The target is an FMN-binding protein from Pseudomonadota: MRLGRFVLAAILSMAAFLAHGEDYLDRESFLALAFGDEQPAMQTLWLTKESRSAAQEAVGLQPRGLRMRYWQVGTRTAWILEDIGKEKPITLGVVVCGDQIERVEVLAFRESRGWEIRYPFFTSQFSGLHLADDGYLSEPIDGITGATLSVRAVERVARLALWLDHRVQG

The starting design is a 64-residue minibinder: RSVLRELARIYGPRVVREFMEEVEEIRAARGLRIVDLDDDDELDEPELAAFFMVWLEEYRRRQQ

Co-folded model of the target and the binder:
Amino acid sequence: MRLGRFVLAAILSMAAFLAHGEDYLDRESFLALAFGDEQPAMQTLWLTKESRSAAQEAVGLQPRGLRMRYWQVGTRTAWILEDIGKEKPITLGVVVCGDQIERVEVLAFRESRGWEIRYPFFTSQFSGLHLADDGYLSEPIDGITGATLSVRAVERVARLALWLDHRVQG
Amino acid sequence: RSVLRELARIYGPRVVREFMEEVEEIRAARGLRIVDLDDDDELDEPELAAFFMVWLEEYRRRQQ
Repeated sequence: MRLGRFVLAAILSMAAFLAHGEDYLDRESFLALAFGDEQPAMQTLWLTKESRSAAQEAVGLQPRGLRMRYWQVGTRTAWILEDIGKEKPITLGVVVCGDQIERVEVLAFRESRGWEIRYPFFTSQFSGLHLADDGYLSEPIDGITGATLSVRAVERVARLALWLDHRVQG
Repeated sequence: RSVLRELARIYGPRVVREFMEEVEEIRAARGLRIVDLDDDDELDEPELAAFFMVWLEEYRRRQQ
């Protein structure tokens, strides 16, 4: 019993060490933060050439792929999106309600620098923001020294999520 | 037996060909940045039909 528990703990520690990158929050937990006990419906937004052109014009960004999937209850939408900070993807969750960001969460971070974007002193700055007419966030975001590329990635994802929400609220 | 053959029978092979050309343009656009968590370019037959119907509405507008 005692010896087997040491071997199991060592194996689990080695597995955690070998799993490169940092997974902070899984999809189920993020959706629970977004919707509580409500049961979100998964939806699909199909991305045509027209919709990509609209995104480029509005926010200067084009989403990749043939579709964007999201979760929705009423007017609240949740988006799990990836963008590259410096060299590796950052997985972000964004909750939009009432044309405003309600919550930003970092679900996974895979680089050696810039992990500070996960902390509330940074992510809480997005709460309550909307897209201005020029396609930027309604208020500036205070950056993080040494994490400029990661900060910009979160800003891009936040702006696109607001645009995506507006697109599906028709 | 593919859904594309059935769509071509209903809407014409030329229309379906133009649709697939746009799909391939989107797939080839590797410089685009933000993707959803489960992004892949594989669509099953119901998904392909759903995307085609959204695309067809835009296509008909362009023909006016």

The target site offers nonpolar surfaces around W46 and L66 and around L81, V157 and L160, along with the basic residues K49, R52, R64, R67 and R69. The binder meets it with its second and third helices and the loop between them. All structures and binding outcomes here are computed, and none has been measured. Each design makes replacements in the reference, the best binder so far, beginning with the starting design.

Q: Binder loop residue L32 rests against target Q62 and R64, while binder E45 has no steady partner. What do L32S and E45D do?

A: The modelled interaction gets stronger, and this design becomes the reference. S32 hydrogen-bonds to the backbone of target Q62, while D45 makes no lasting contact. The new bond is a plausible cause, though neither replacement is tested alone.

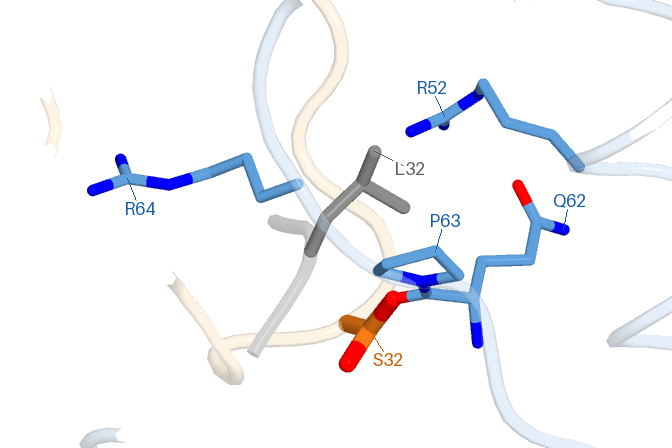
L32S beside target R52, Q62, P63 and R64, with the old side chain gray, the new one orange and target residues blue. In every panel, a dashed line is a polar contact in that particular model; the text goes by what most predictions agree on, which may be fewer bonds.

Q: Binder R27 touches target L66, and binder L43 lies against target W46 and L66. How do R27L and L43D fare?

A: They bring a large predicted loss, so the reference stays. No reliable placement of the binder emerges. Putting a charged aspartate against nonpolar side chains may be costly.

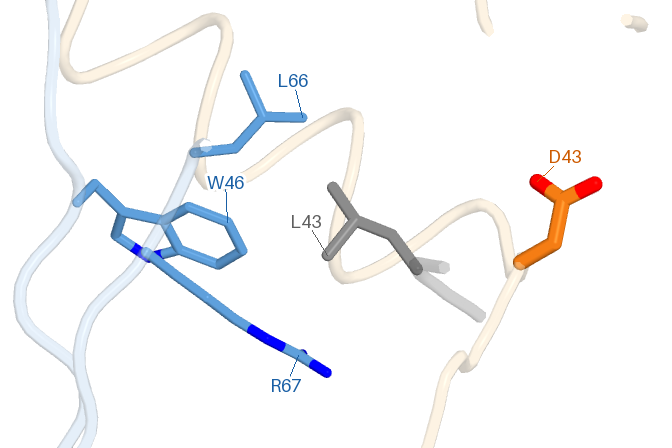
L43D with target W46, L66 and R67.

Q: Binder loop residue R33 forms a salt bridge with target D83, near I84 and R156. Binder F51, on the third helix, covers target W46, L47, T48 and L66. What follows from R33E and F51I?

A: The pair is predicted to destabilize the complex greatly and is dropped. The binding geometry is uncertain, but glutamate could repel target D83, and isoleucine lacks phenylalanine's broad face.

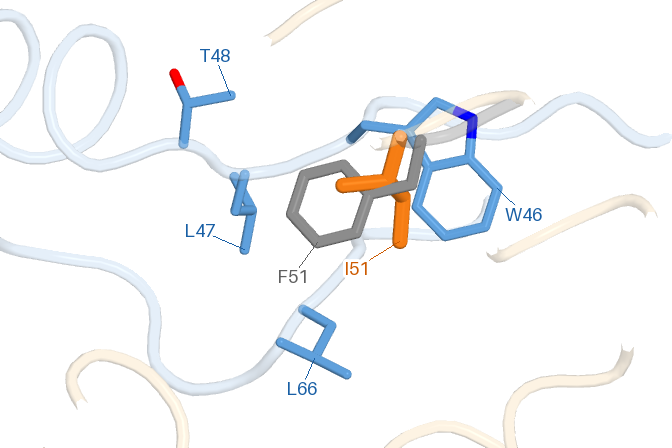
F51I, laid onto the earlier design's pose, with target W46, L47, T48 and L66.

Q: What about E25D and F51D, which alter the binder's salt bridge to target K49 and that same ring beside target W46?

A: The modelled interaction gets much weaker, and neither is kept. The binder finds no convincing position. Aspartate probably suits the nonpolar patch poorly at 51 and may fall short of the lysine at 25.

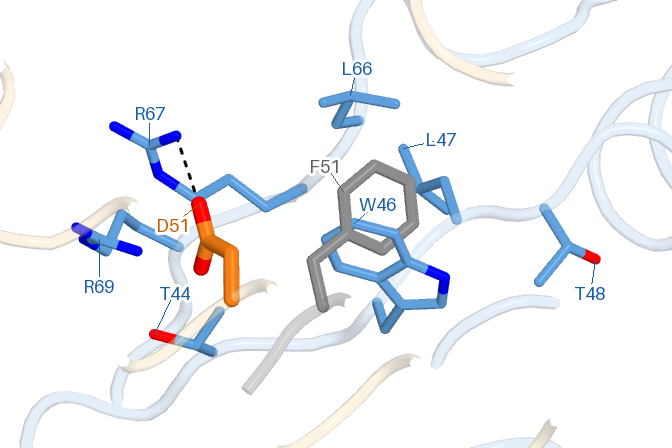
F51D with target W46, L47, T48, L66 and R67.

Q: Binder loop residue D38 pairs with the target's R27 and bonds through its backbone to target R69. Binder E47, on the third helix, touches target W46 and pairs with R67. What happens with D38Q and E47L?

A: A predicted loss leaves the reference in place. The backbone bond and the W46 contact survive, but both salt bridges go, suggesting that negative charge helps near these arginines.

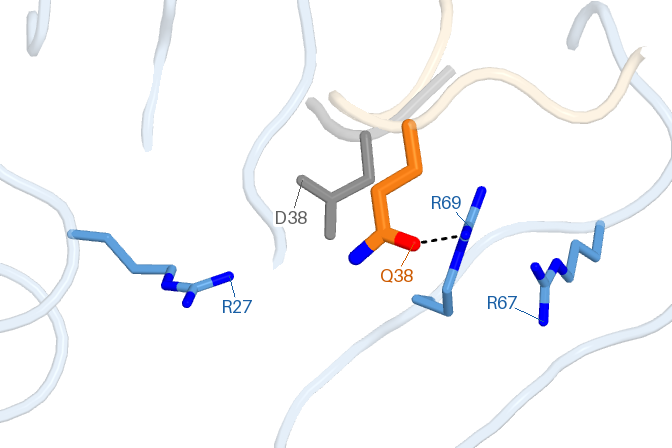
D38Q with target R27, R67 and R69.

Q: Binder loop residue V35 touches target R64 and shares a backbone hydrogen bond with E82, while binder F51 sits on the target's W46 patch. How do V35S and F51A compare?

A: They are predicted to destabilize the complex and are discarded. The binder shifts, S35 loses the backbone bond, and A51 reaches only target W46. Bonds from binder E22 and E25 to target K49 also vanish, though others form. The smaller side chains may hold the original arrangement less well.

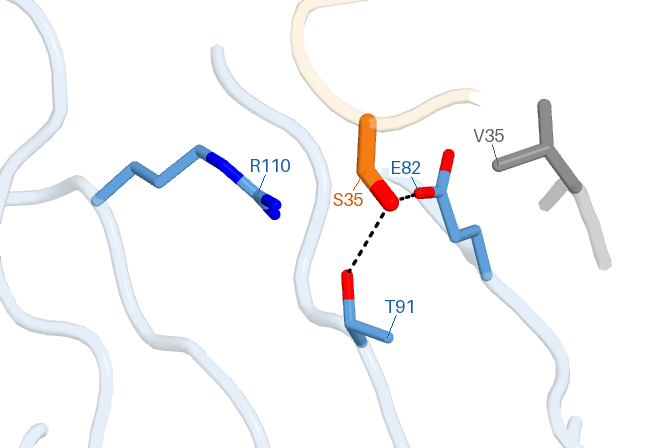
V35S, with the old binder laid onto the new pose, near target E82, T91 and R110.

Q: Binder R27, on the second helix, meets target L66. Binder E58, on the third, hydrogen-bonds to target T48 but lies near the like-charged target E50. What comes of R27Y and E58L?

A: The predicted loss is large, and the reference holds. There is no dependable structure to interpret. Leucine would ease the repulsion but forfeit the hydrogen bond, and the bulky tyrosine could also be responsible.

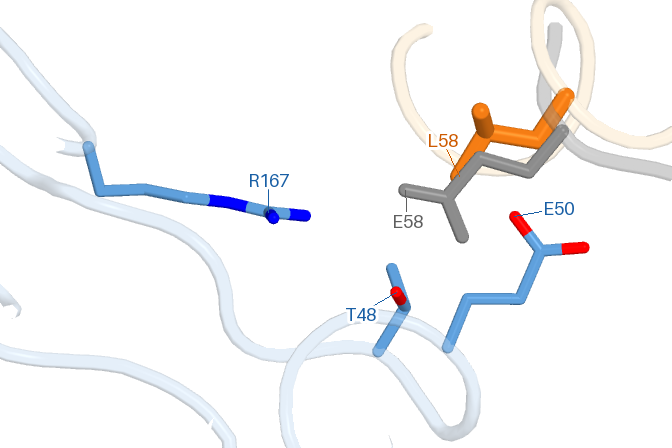
E58L with target T48, E50 and R167.

Q: Binder D38 pairs with target R27 and bonds through its backbone to R69, and binder E47 meets target W46 and R67. How do D38A and E47F fare?

A: The modelled interaction gets weaker, and neither is kept. F47 spreads over target W46, L66 and R67, but the salt bridges at both positions disappear and binder V23 and L43 lose their packing. The lost charges probably matter, and the ring may displace its neighbours.

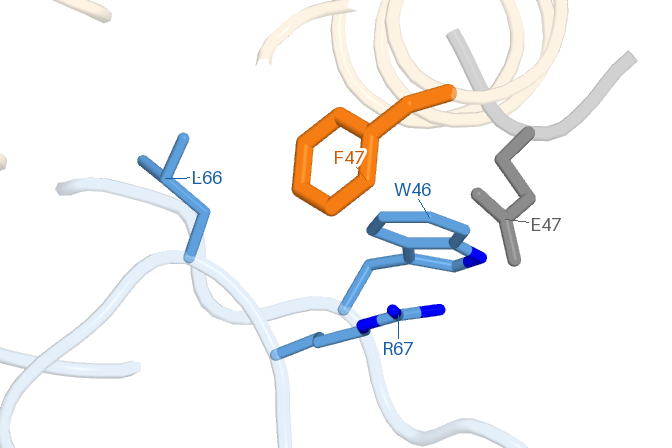
E47F with target W46, L66 and R67.

Q: Binder V35 contacts target R64 and E82. Binder D36 touches target M68 and holds R69 by a salt bridge and a bond to its backbone. What do V35T and D36Q change?

A: They give a predicted gain, and both enter the reference. T35, branched like valine, keeps the old contacts. Q36 hydrogen-bonds to the backbones of target R69 and I80, while binder D39 and E47 gain salt bridges to target R67 and R69, respectively. These additions seem to outweigh the lost D36 salt bridge and lost backbone bonds at binder L37 and D38.

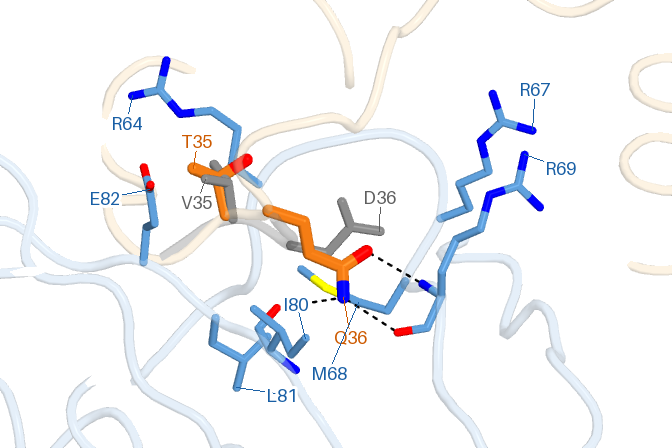
D36Q and V35T with target R64, M68, R69, I80 and E82.

Q: Binder E22, on the second helix, lies against target K49 and bonds to its backbone. Binder loop residue I34 nestles among target L81, D83, R156, V157 and L160, with a backbone bond to R64. What is the effect of E22H and I34M?

A: The modelled interaction weakens sharply, so both are dropped. H22 keeps the K49 contacts, but M34 only grazes target R64, E82 and D83. Loss of isoleucine's compact nonpolar fit is a plausible explanation, though it is not tested alone.

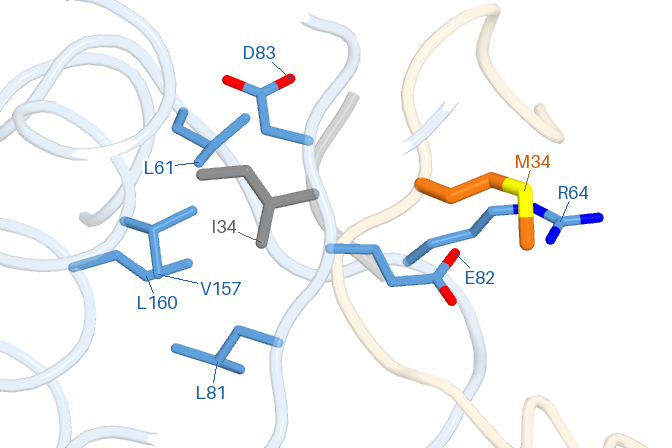
I34M with target R64, L81, D83, V157 and L160.

Q: Binder V23, on the second helix, touches target L66, and binder A50, on the third, touches target W46. What do V23L and A50L do?

A: They bring a predicted loss and are set aside. Both leucines keep the same partners, so the contacts do not explain the result.

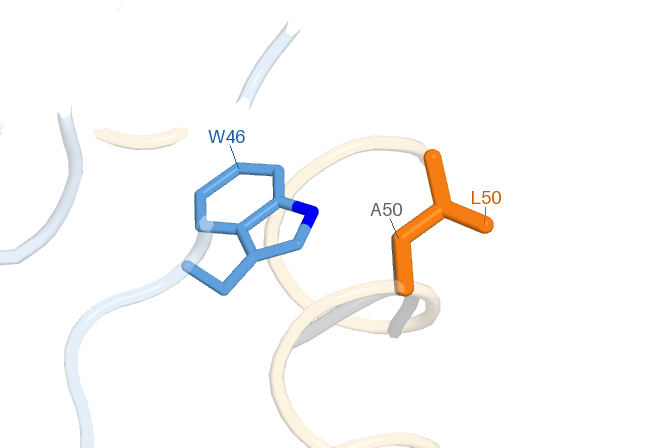
A50L with target W46.

Q: In the binder loop, G31 has no steady partner, and L37 now rests on target E82. What follows from G31D and L37P?

A: The pair is predicted to stabilize the complex and joins the reference. D31 forms a salt bridge with target R52 and a hydrogen bond to Q62, while P37 lies against target I80 and E82. Charge pairing and a stiffer loop may both contribute.

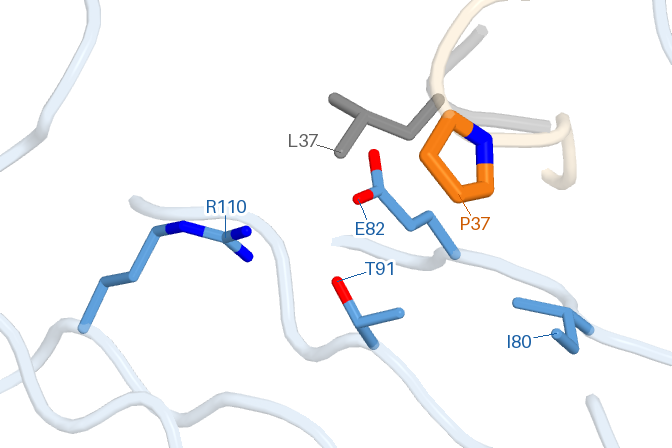
L37P with target I80, E82, T91 and R110.

Q: Binder S32 now hydrogen-bonds with target R52, P63 and R64, while binder R62 has no lasting contact. What about S32P and R62Y?

A: A predicted loss keeps the reference as it is. P32 loses hold of the target, binder D31 loses its bonds, and Y62 only brushes target E50. Proline has neither a hydroxyl nor a backbone NH, which probably disrupts this network.

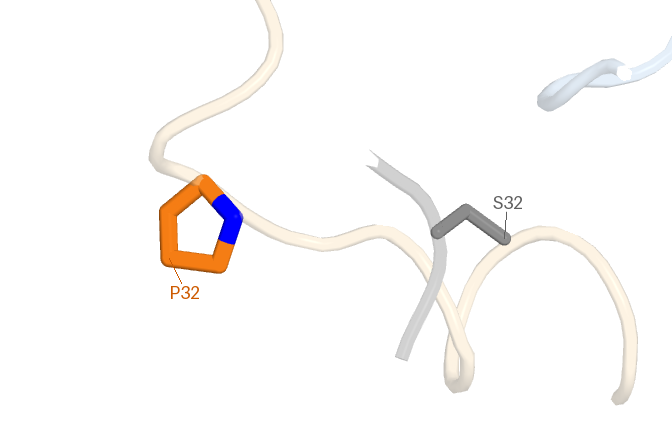
S32P, with the old binder laid onto the new pose and no target residue near enough to draw.

Q: Binder E22 contacts target K49, and the backbone of binder E42 bonds to target R67. How do E22Y and E42P fare?

A: The modelled interaction gets far weaker, and both are discarded. Y22 retains the K49 contacts, whereas P42 loses the backbone bond, and binder D31 and S32 also lose hydrogen bonds. Proline may distort the loop here.

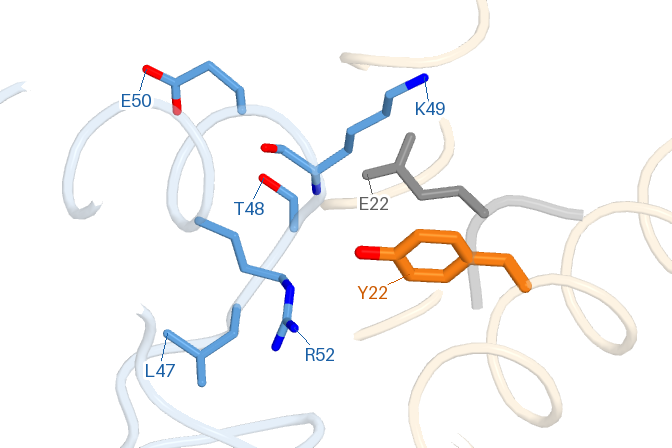
E22Y with target T48, K49, E50 and R52.

Q: Binder E47 now pairs with target R67 and R69, and both it and binder A50 touch target W46. What comes of E47L and A50K?

A: They are predicted to destabilize the complex and are not kept. Both still touch W46, but the salt bridges from binder positions 47 and 40 go. A more positive binder surface probably suits these arginines poorly.

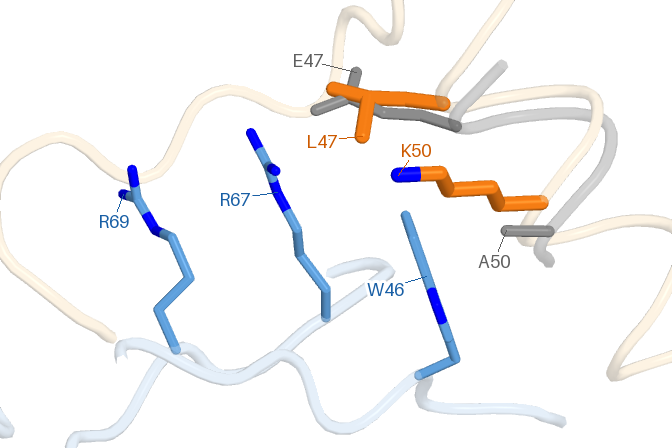
E47L and A50K with target W46, R67 and R69.

Q: Binder R27 now only skims target L66, while binder D39 pairs with target R67. What do R27M and D39N change?

A: The modelled interaction is about unchanged, and the reference stays. M27 settles against L66 while N39 gives up the salt bridge. The effects may cancel, or both may be small.

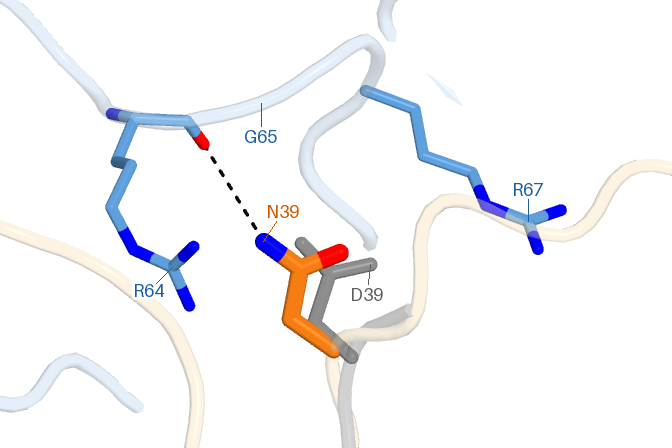
D39N with target R64, G65 and R67.

Q: Binder A50 and F51 both meet target W46, with F51 also covering target L47, T48 and L66. What happens with A50V and F51N?

A: A large predicted loss rules them out. Neither new residue holds W46, although N51 touches target L66 and hydrogen-bonds to R67. As with the other F51 replacements, losing the aromatic ring is a likely cause, though never isolated.

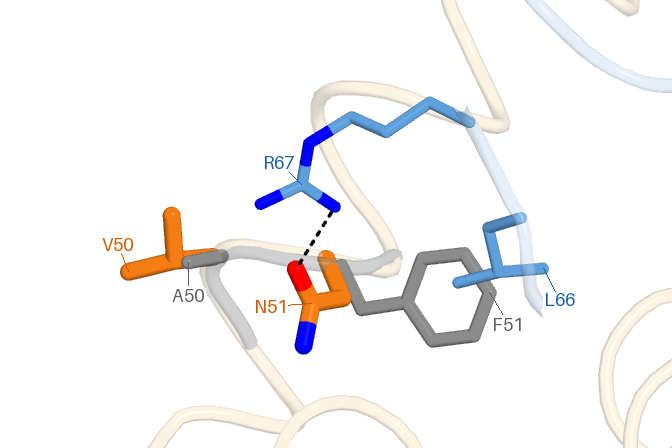
F51N and A50V, with the old binder laid onto the new pose, near target L66 and R67.

The best design carries G31D, L32S, V35T, D36Q, L37P and E45D, a large predicted gain over the start: RSVLRELARIYGPRVVREFMEEVEEIRAARDSRITQPDDDDELDDPELAAFFMVWLEEYRRRQQ

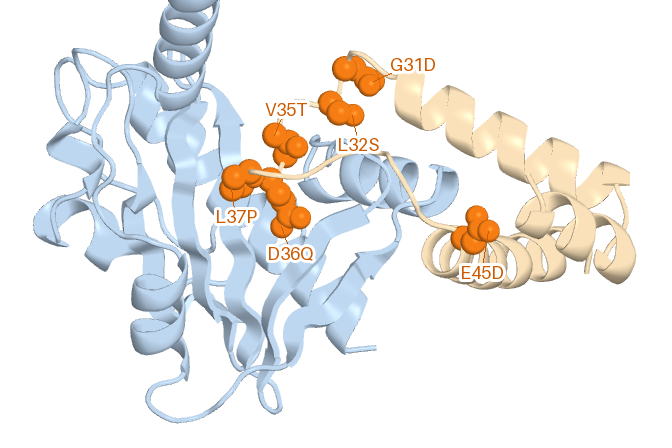
The final complex, with the target pale blue, the binder pale orange and side chains that differ from the start as orange spheres.

Because replacements come in pairs, preferences at single positions are inferences. The predictions favor two nonpolar anchors on the binder: an aromatic F51, supported by L43, on target W46 and L66, and a branched I34 against target L81, V157 and L160. They favor acidic side chains at binder 31 and 47, facing target R52, R67 and R69. In the binder loop, they favor polar residues at 32 and 36 that hydrogen-bond to the target backbone, a branched residue at 35 and proline at 37. They disfavor shrinking or charging the nonpolar side chains at 43 and 51, methionine at 34, removing the acid at 47, adding bulk at 23 and 50, and proline at 32 or 42, where the backbone bonds to the target.